Designing a minibinder against S-adenosylmethionine decarboxylase

The target is S-adenosylmethionine decarboxylase from a viral metagenome.

Target sequence: MSVGKHIILDLYDVNNEILQSINTSTLYIFNDFIDHILKTANIHLLSKNIHFFDFNHENKKIDGAFTALYLLSESHLSIHTWPEKRYIAIDIFTCGNCNVEYIAQRFIDYFEPKNKKLTLLERGKYPK

Starting minibinder: QESESEDEQYEKLYILVAKLAGLLKKYESVSEDEEDNEEAEEIFERFQEILREALEVLEYFEENGTPPSFYLYMALAKKFASQ

Predicted starting complex, target first:
């Protein structure tokens, strides 16, 4: 039987006012949102690491460009952003009994994408 | 029931505060020439609309509990809107 579920979530045409509001001085707002949705889903956060990029590929200063890894007791949550493309890539890997769809929907609500792609994978299922 | 309503209001307030933070940063970037700046005026008006909505949600929390991380931002937002 599977030991976990993995959602690969691609958000397109996100609300850049929200995305670009995430910086070192306002990170606590985003981190509190993350803490809230994980707690509601009964997922324990162990640690987090977030790195902000100051410049895009054209060497222009840009806000909201970051990569983040959240270590969970049973796997991980990762977020990678491209504000210049209005795109966010999110990986949500949790135990099989965890409501990963709830977490994915919370990110959809938060970033207000005009389009999205969601792929759900089972992990740990023995191959035939 | 009330825990579900509280979670919905909390999540709504989160989104509104993120929008206020984004609008404030955008306003600071375009308001260097304060005279006759139509973009800055549009941003300020939109900020006031979002703030009004956020204050309605905040009234819920004042009656039922308040998330600590939002109070500082709401206080700063109120000061900005009153200029």
């Amino acid at each position: 039987m599977s030991v976990g579920k993995h959602i690969i979530l691609d958000l397109y045409d996100v609300n850049n006012e929200i995305l670009q509001s995430i910086n070192t001085s306002t990170l606590y707002i985003f981190n509190d949102f993350i803490d809230h949705i994980l707690k509601t889903a009964n997922i324990h956060l162990l640690s987090k690491n977030i790195h902000f990029f100051d410049f895009n590929h054209e060497n222009k200063k840009i806000d909201g460009a970051f990569t983040a890894l959240y270590l969970l007791s049973e796997s991980h949550l990762s977020i990678h952003t491209w504000p210049e493309k209005r795109y966010i890539a999110i990986d949500i890997f949790t135990c099989g009994n965890c409501n990963v769809e709830y977490i994915a929907q919370r990110f959809i609500d938060y970033f207000e994408p005009k389009n999205k792609k969601l792929t759900l994978l089972e992990r740990g299922k023995y191959p035939k | 029931q009330e825990s579900e309503s509280e979670d919905e209001q909390y999540e709504k307030l989160y989104i509104l505060v993120a929008k206020l933070a984004g609008l404030l940063k955008k306003y600071e970037s375009v308001s260097e020439d304060e005279e006759d700046n139509e973009e800055a005026e549009e941003i300020f008006e939109r900020f006031q609309e979002i703030l009004r909505e956020a204050l309605e949600v905040l009234e819920y929390f004042e009656e039922n509990g308040t998330p600590p991380s939002f109070y500082l931002y709401m206080a700063l937002a109120k000061k900005f809107a009153s200029q």

Every structure and outcome here is a computational prediction, and none is a measurement of binding.

1. Y14L is predicted to strengthen binding greatly. In the binder's first helix, Tyr14 lies against target Asp32, Phe33 and Tyr110 and hydrogen bonds to the backbone of that aspartate. Leucine keeps only the packing with Asp32 and Phe33. Elsewhere, binder Ala21 gains contact with target Thr26 and binder Leu23 with target Glu17, while binder Glu11 stops packing against target Arg106. A smaller nonpolar side chain may seat the helix well enough to outweigh the lost hydrogen bond. This variant becomes the working design.

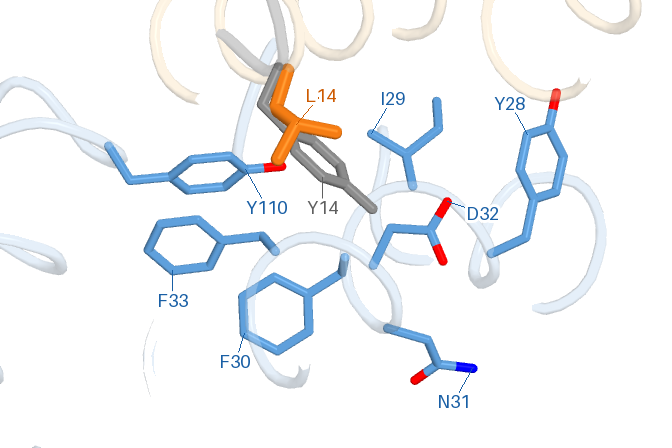
Y14L, with the old side chain in gray, the new one in orange and target residues, including Asp32, Phe33 and Tyr110, in blue. The close-ups each come from a single predicted structure, whose polar contacts are dashed; the text counts only contacts that most of the models share.

2. E11L with K79R leaves predicted binding about the same. Binder Glu11, in the first helix, hydrogen bonds to target His36 and forms a salt bridge with target Arg106, but also sits near the like charge of target Asp109. Leucine trades all this for contact with target Phe33, so gains and losses may cancel. In the third helix, Lys79 grazes target Thr26, whereas arginine finds no lasting partner. Neither mutation is kept.

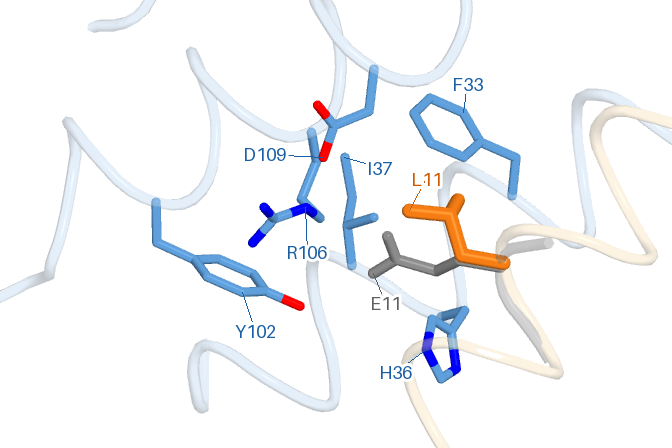
E11L among target Phe33, His36, Arg106 and Asp109.

3. K25E is expected to hurt badly. Lys25, in the binder's first helix, rests against target Asp63 and forms a salt bridge with it. With glutamate there, the binder cannot be placed reliably. The likely cause is that an attractive pair of charges becomes a repulsive one. The working design keeps its lysine.

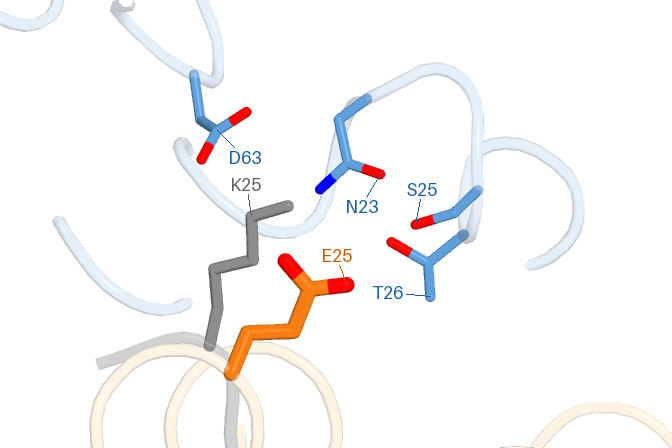
K25E laid onto the earlier design's pose, near target Asn23, Thr26 and Asp63.

4. With A21N, the modelled interaction gets much weaker. The methyl group of binder Ala21, in the first helix, tucks against target Thr26, while asparagine only brushes target Ser21, Thr26 and Ile29. A larger polar group probably fits poorly here and finds no hydrogen bond to make up for the water it sheds. Alanine stays.

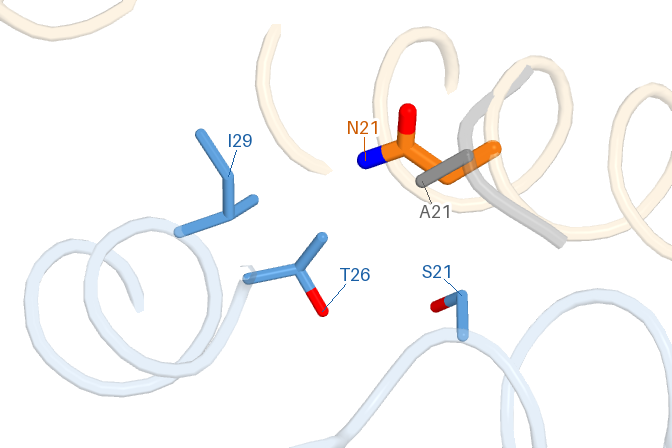
A21N beside target Ser21, Thr26 and Ile29.

5. L14Y with L72F is strongly disfavored by the calculation. The restored tyrosine hydrogen bonds to target Asp32 and leans on target His36, giving up leucine's packing with target Asp32 and Phe33. In the third helix, phenylalanine loses the contact that Leu72 makes with target Tyr28. The binder shifts, gaining some contacts but losing others, including the packing of its Asp7 and Tyr10 against target His36. This agrees with a preference for leucine at 14, though either mutation could contribute. Both are dropped.

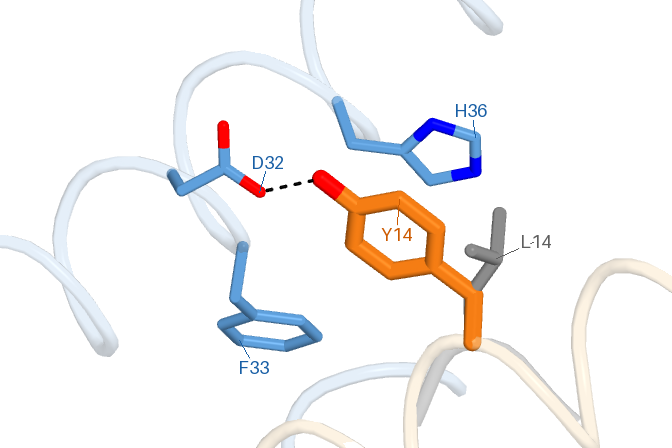
L14Y with the old binder laid onto the new pose, beside target Asp32, Phe33 and His36.

6. K19R with L72A is predicted to weaken binding sharply. In the working design, first-helix Lys19 lies along target Ile18 and pairs its charge with target Glu112, while binder Leu72 meets target Tyr28. The variant has no dependable placement, so its contacts cannot explain the loss. Arginine keeps the charge but changes the shape, and alanine removes nonpolar surface; either could matter. The working design is unchanged.

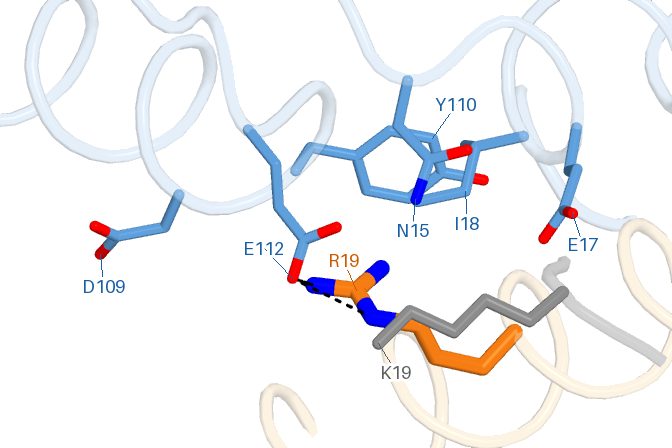
K19R near target Glu17, Ile18 and Glu112.

7. D7Y with G22A is expected to hurt a great deal. Both sites are in the binder's first helix, where Asp7 contacts target His36 and Gly22 skims target Glu17 and Ser21. The prediction no longer settles on a trustworthy arrangement of the two proteins. Both mutations add bulk near the target, so crowding is plausible, but neither is tested alone. Neither is carried forward.

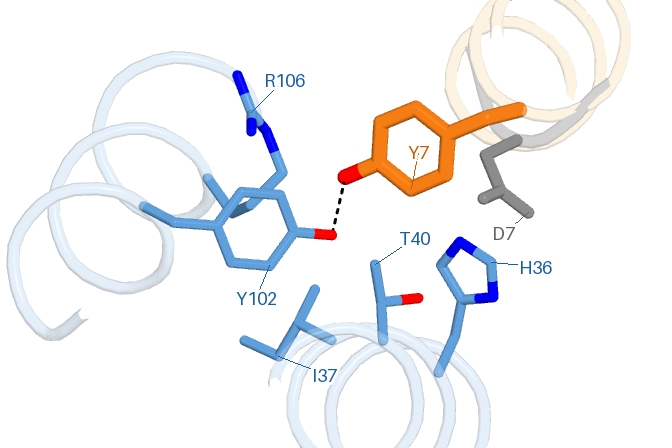
D7Y near target His36, Thr40, Tyr102 and Arg106.

8. E11V with S69V is predicted to boost binding substantially. Valine at binder position 11 gives up glutamate's hydrogen bond and salt bridge, nestles against target Phe33 and Arg106, and removes a negative charge near target Asp109. Binder Asp7 now hydrogen bonds to target His36 and Tyr102, although binder Ala21 and Leu23 lose their packing. Position 69, in the third helix, only grazes target Asp32 before and after. The contacts point toward position 11, but the credit cannot be separated, and the neutral result in variant 2 suggests that nonpolar character alone is not enough. Both mutations join Y14L in the working design.

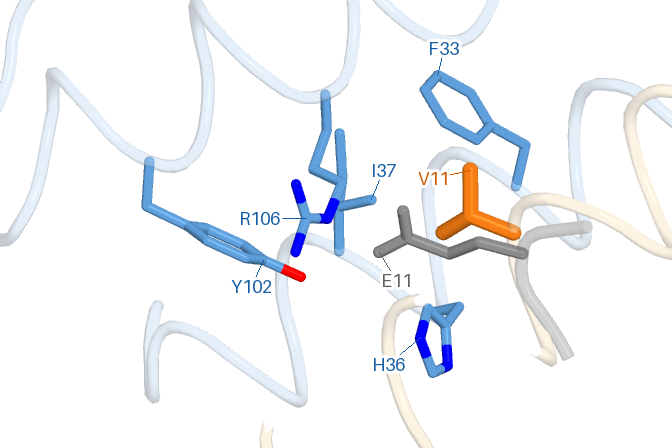
E11V among target Phe33, His36, Tyr102 and Arg106.

9. L14F makes the modelled interaction much weaker. Phenylalanine keeps leucine's contacts with target Asp32 and Phe33 and adds target His36, and binder Tyr73 reaches target Tyr28 and Ile29. However, binder Tyr10 loses its hydrogen bond and packing with target Asp32, and binder Arg46 stops packing against target Glu17. As with tyrosine, the ring may be too bulky for the surrounding interface to sit well. Leucine stays.

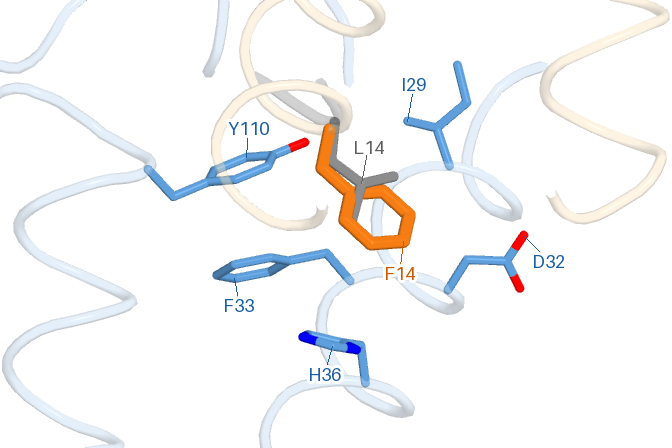
L14F beside target Asp32, Phe33 and His36.

10. L72K is predicted to diminish binding. Leu72, in the binder's third helix, rests on target Tyr28, while lysine holds no stable contact. Binder Tyr10 also loses its hold on target Asp32, and new packing by binder Ala21, Leu23 and Tyr73 does not compensate. The target's aromatic ring appears to suit leucine better than a flexible, charged side chain. The mutation is dropped.

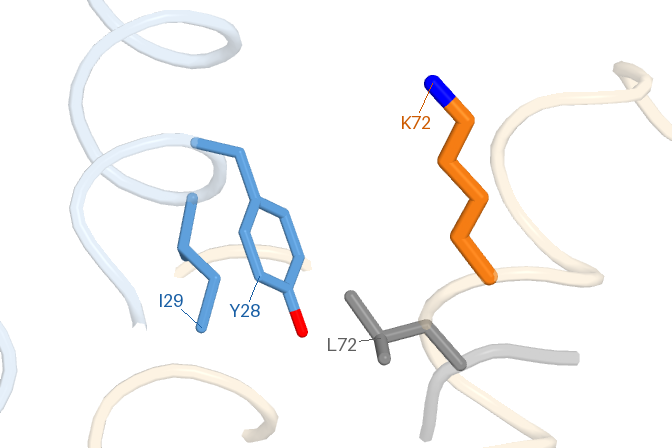
L72K next to target Tyr28 and Ile29.

11. L14F with A21V is heavily disfavored by the calculation. Binder Phe14 again adds contact with target His36, with the same losses at binder Tyr10 and Arg46 as in variant 9. Valine at 21 sits against target Ser21 and Thr26, which alanine only brushes in the current working design. L14F alone is enough for a large predicted loss, so the valine's own effect is unclear, except that it brings no rescue. Neither is kept.

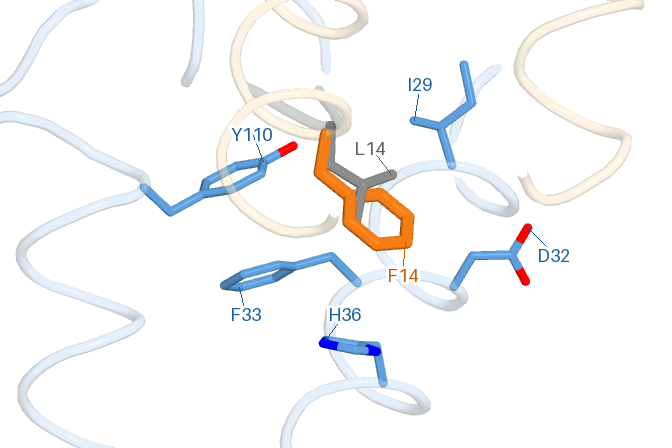
L14F with target Ile29, Asp32, Phe33, His36 and Tyr110.

12. I15H with A18T is predicted to weaken binding severely. In the binder's first helix, Ile15 meets target Tyr110 and Ala18 meets target Ile18. The variant gives no reliable bound structure to inspect. Both mutations put polar groups into largely nonpolar contacts, and threonine also needs more room than alanine, so either might disrupt the fit. The working design keeps both original residues.

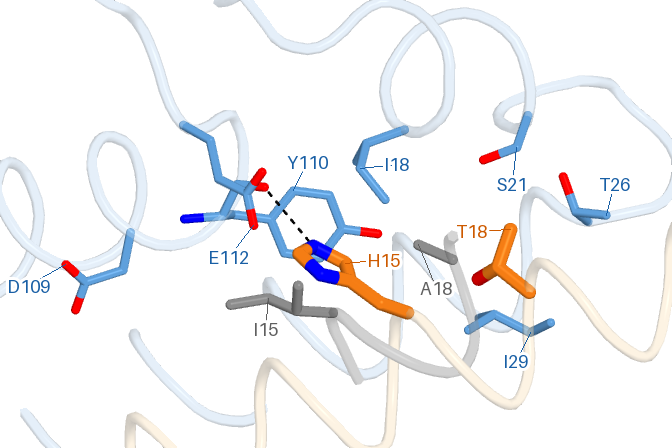
I15H and A18T near target Ile18, Ser21 and Tyr110.

13. R46I makes little difference to predicted binding. Arg46, in the binder's second helix, lies against target Glu17 and forms a salt bridge with it, whereas isoleucine hardly reaches it. Binder Lys26 picks up a salt bridge with the same glutamate, and binder Leu23 packs against it too. That substitution of partners may explain why the arginine is dispensable. The mutation is not adopted.

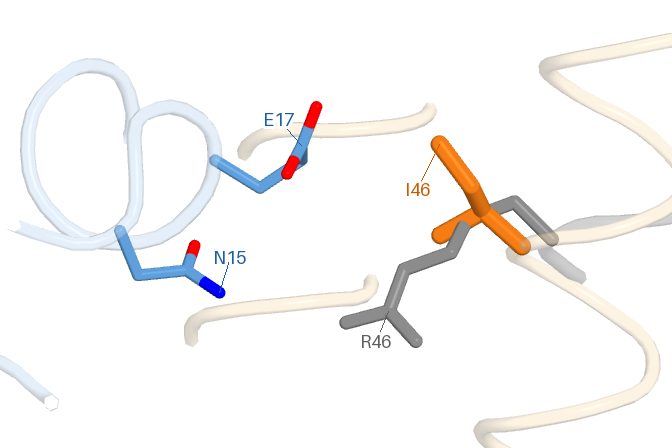
R46I beside target Asn15 and Glu17.

14. With E8D, the modelled interaction is essentially unchanged. Glu8, in the binder's first helix, makes only glancing contact with target Arg106, and the shorter aspartate forms a salt bridge with it. Binder Ala18 gains contact with target Tyr110, while binder Lys25 loses its packing against target Asp63. The new bridge may add little because binder Asp7 already pairs with that arginine. Glutamate stays.

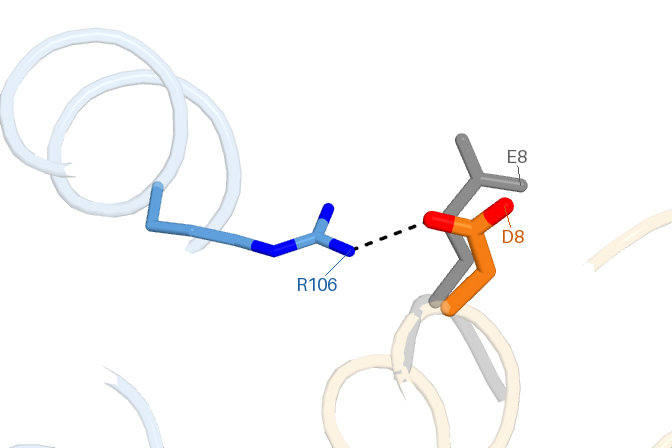
E8D next to target Arg106.

15. S5E with R46M is neither favored nor disfavored by the calculation. Position 5, near the start of the binder, has no lasting target contact with either side chain. Methionine at 46 keeps the packing against target Glu17 but cannot form a salt bridge, and binder Lys26 again supplies one. This supports the idea that the target's glutamate can be served from more than one place. The working design remains as it is.

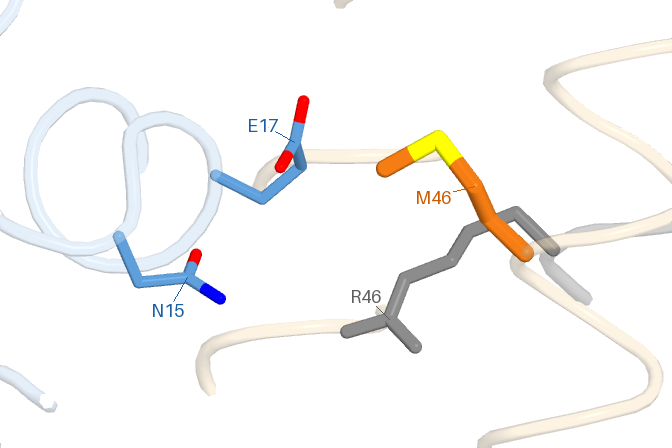
R46M beside target Asn15 and Glu17.

16. E8D with K79M is expected to hurt. Binder Asp8 again bridges to target Arg106, and position 79 in the third helix has no steady partner before or after. Binder Arg46 loses target Glu17 and binder Leu72 loses target Tyr28, although binder Ala21 and Leu23 gain contacts. Since E8D alone is neutral, K79M or the combination is the likely cause, by an indirect route that the contacts do not reveal. Both are dropped.

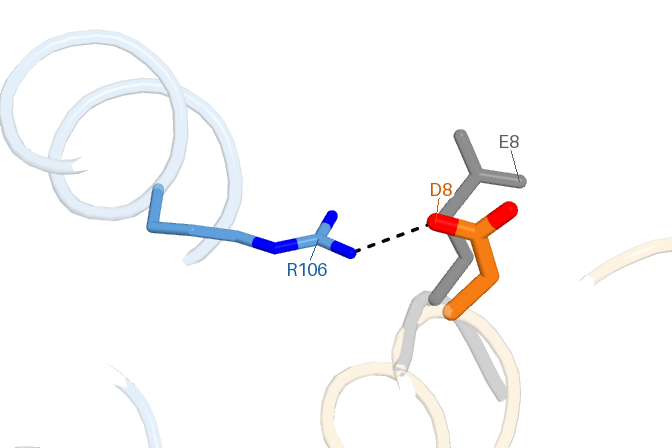
E8D with target Arg106.

17. A21V with K26R is predicted to diminish binding greatly. In the first helix, valine turns alanine's light touch into packing against target Ser21 and Thr26. Arginine at 26 forms a salt bridge with target Glu17, where the lysine has no steady contact, and binder Leu23 replaces binder Arg46 in packing against that glutamate. These contacts do not explain the loss. Still, every variant that enlarges position 21 fares poorly, which suggests limited room there. Neither mutation is kept.

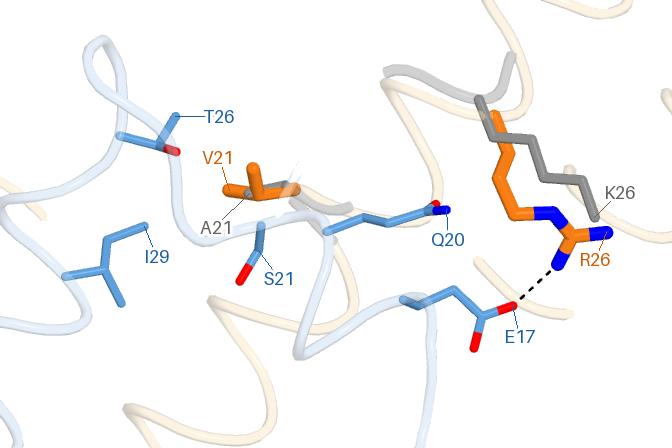
A21V and K26R near target Glu17, Ser21 and Thr26.

18. With E6M and V17S, the modelled interaction gets far weaker. Both are in the first helix, where position 6 makes no stable target contact either way. Serine at 17 still touches target Ile29, but offers a small polar group in place of valine's nonpolar surface. Binder Tyr10 loses target Asp32, and binder Lys25 loses its packing against target Asp63. V17S is the more plausible cause, though it is not tested alone. Both mutations are dropped.

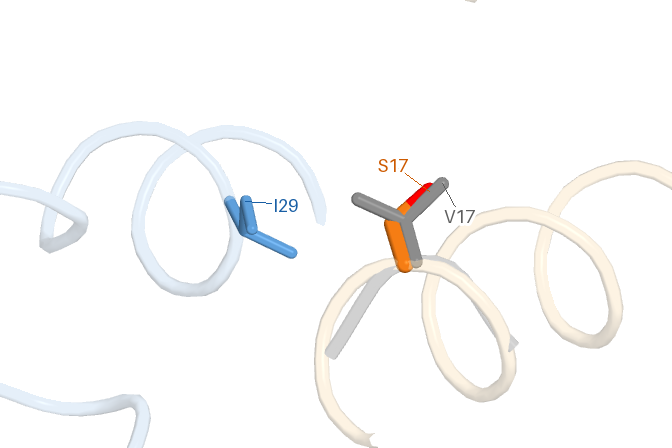
V17S next to target Ile29.

The best design overall is variant 8, which carries Y14L, E11V and S69V. It is predicted to bind far more strongly than the starting minibinder, and its interface is modelled with confidence.

Final sequence: QESESEDEQYVKLLILVAKLAGLLKKYESVSEDEEDNEEAEEIFERFQEILREALEVLEYFEENGTPPVFYLYMALAKKFASQ

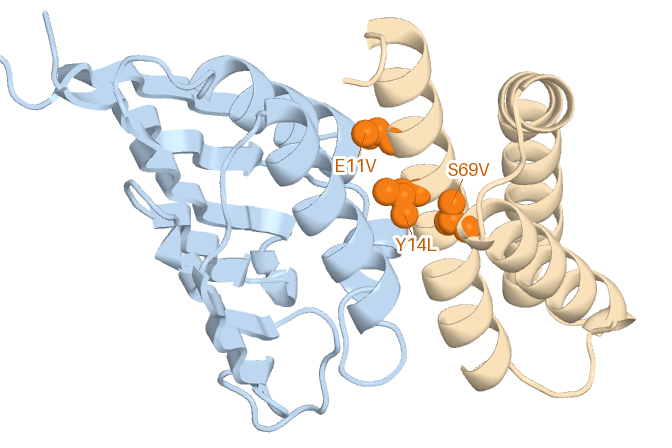
The final complex, with the target in pale blue, the binder in pale orange and the side chains that differ from the start as orange spheres.

The predictions favor a binder whose first helix presents a stripe of modestly sized nonpolar side chains. Binder Val11 and Leu14 meet target Phe33, binder Ile15 meets target Tyr110, binder Val17 meets target Ile29, and binder Ala18 meets target Ile18. Leucine at 14 has the clearest support, and alanine is the favored residue among those tried at 21. From the third helix, Leu72 adds a useful contact with target Tyr28. The evidence for positions 11, 15, 17, 18 and 69 comes only from paired mutations.

Around that stripe, the favored design has complementary polar groups. Binder Asp7 engages target His36, Tyr102 and Arg106, binder Tyr10 hydrogen bonds to target Asp32, and binder Lys19 and Lys25 pair with target Glu112 and Asp63, respectively. Binder position 46 is more forgiving, perhaps because the binder's Lys26 can take over at target Glu17.

On the binder, the predictions argue against tyrosine or phenylalanine at 14, a negative charge at 25, lysine at 72 and larger residues at 21, and more tentatively against polar residues at 15, 17 and 18. They favor preserving the fit of the whole helix, since an extra contact or salt bridge often comes with a loss somewhere else.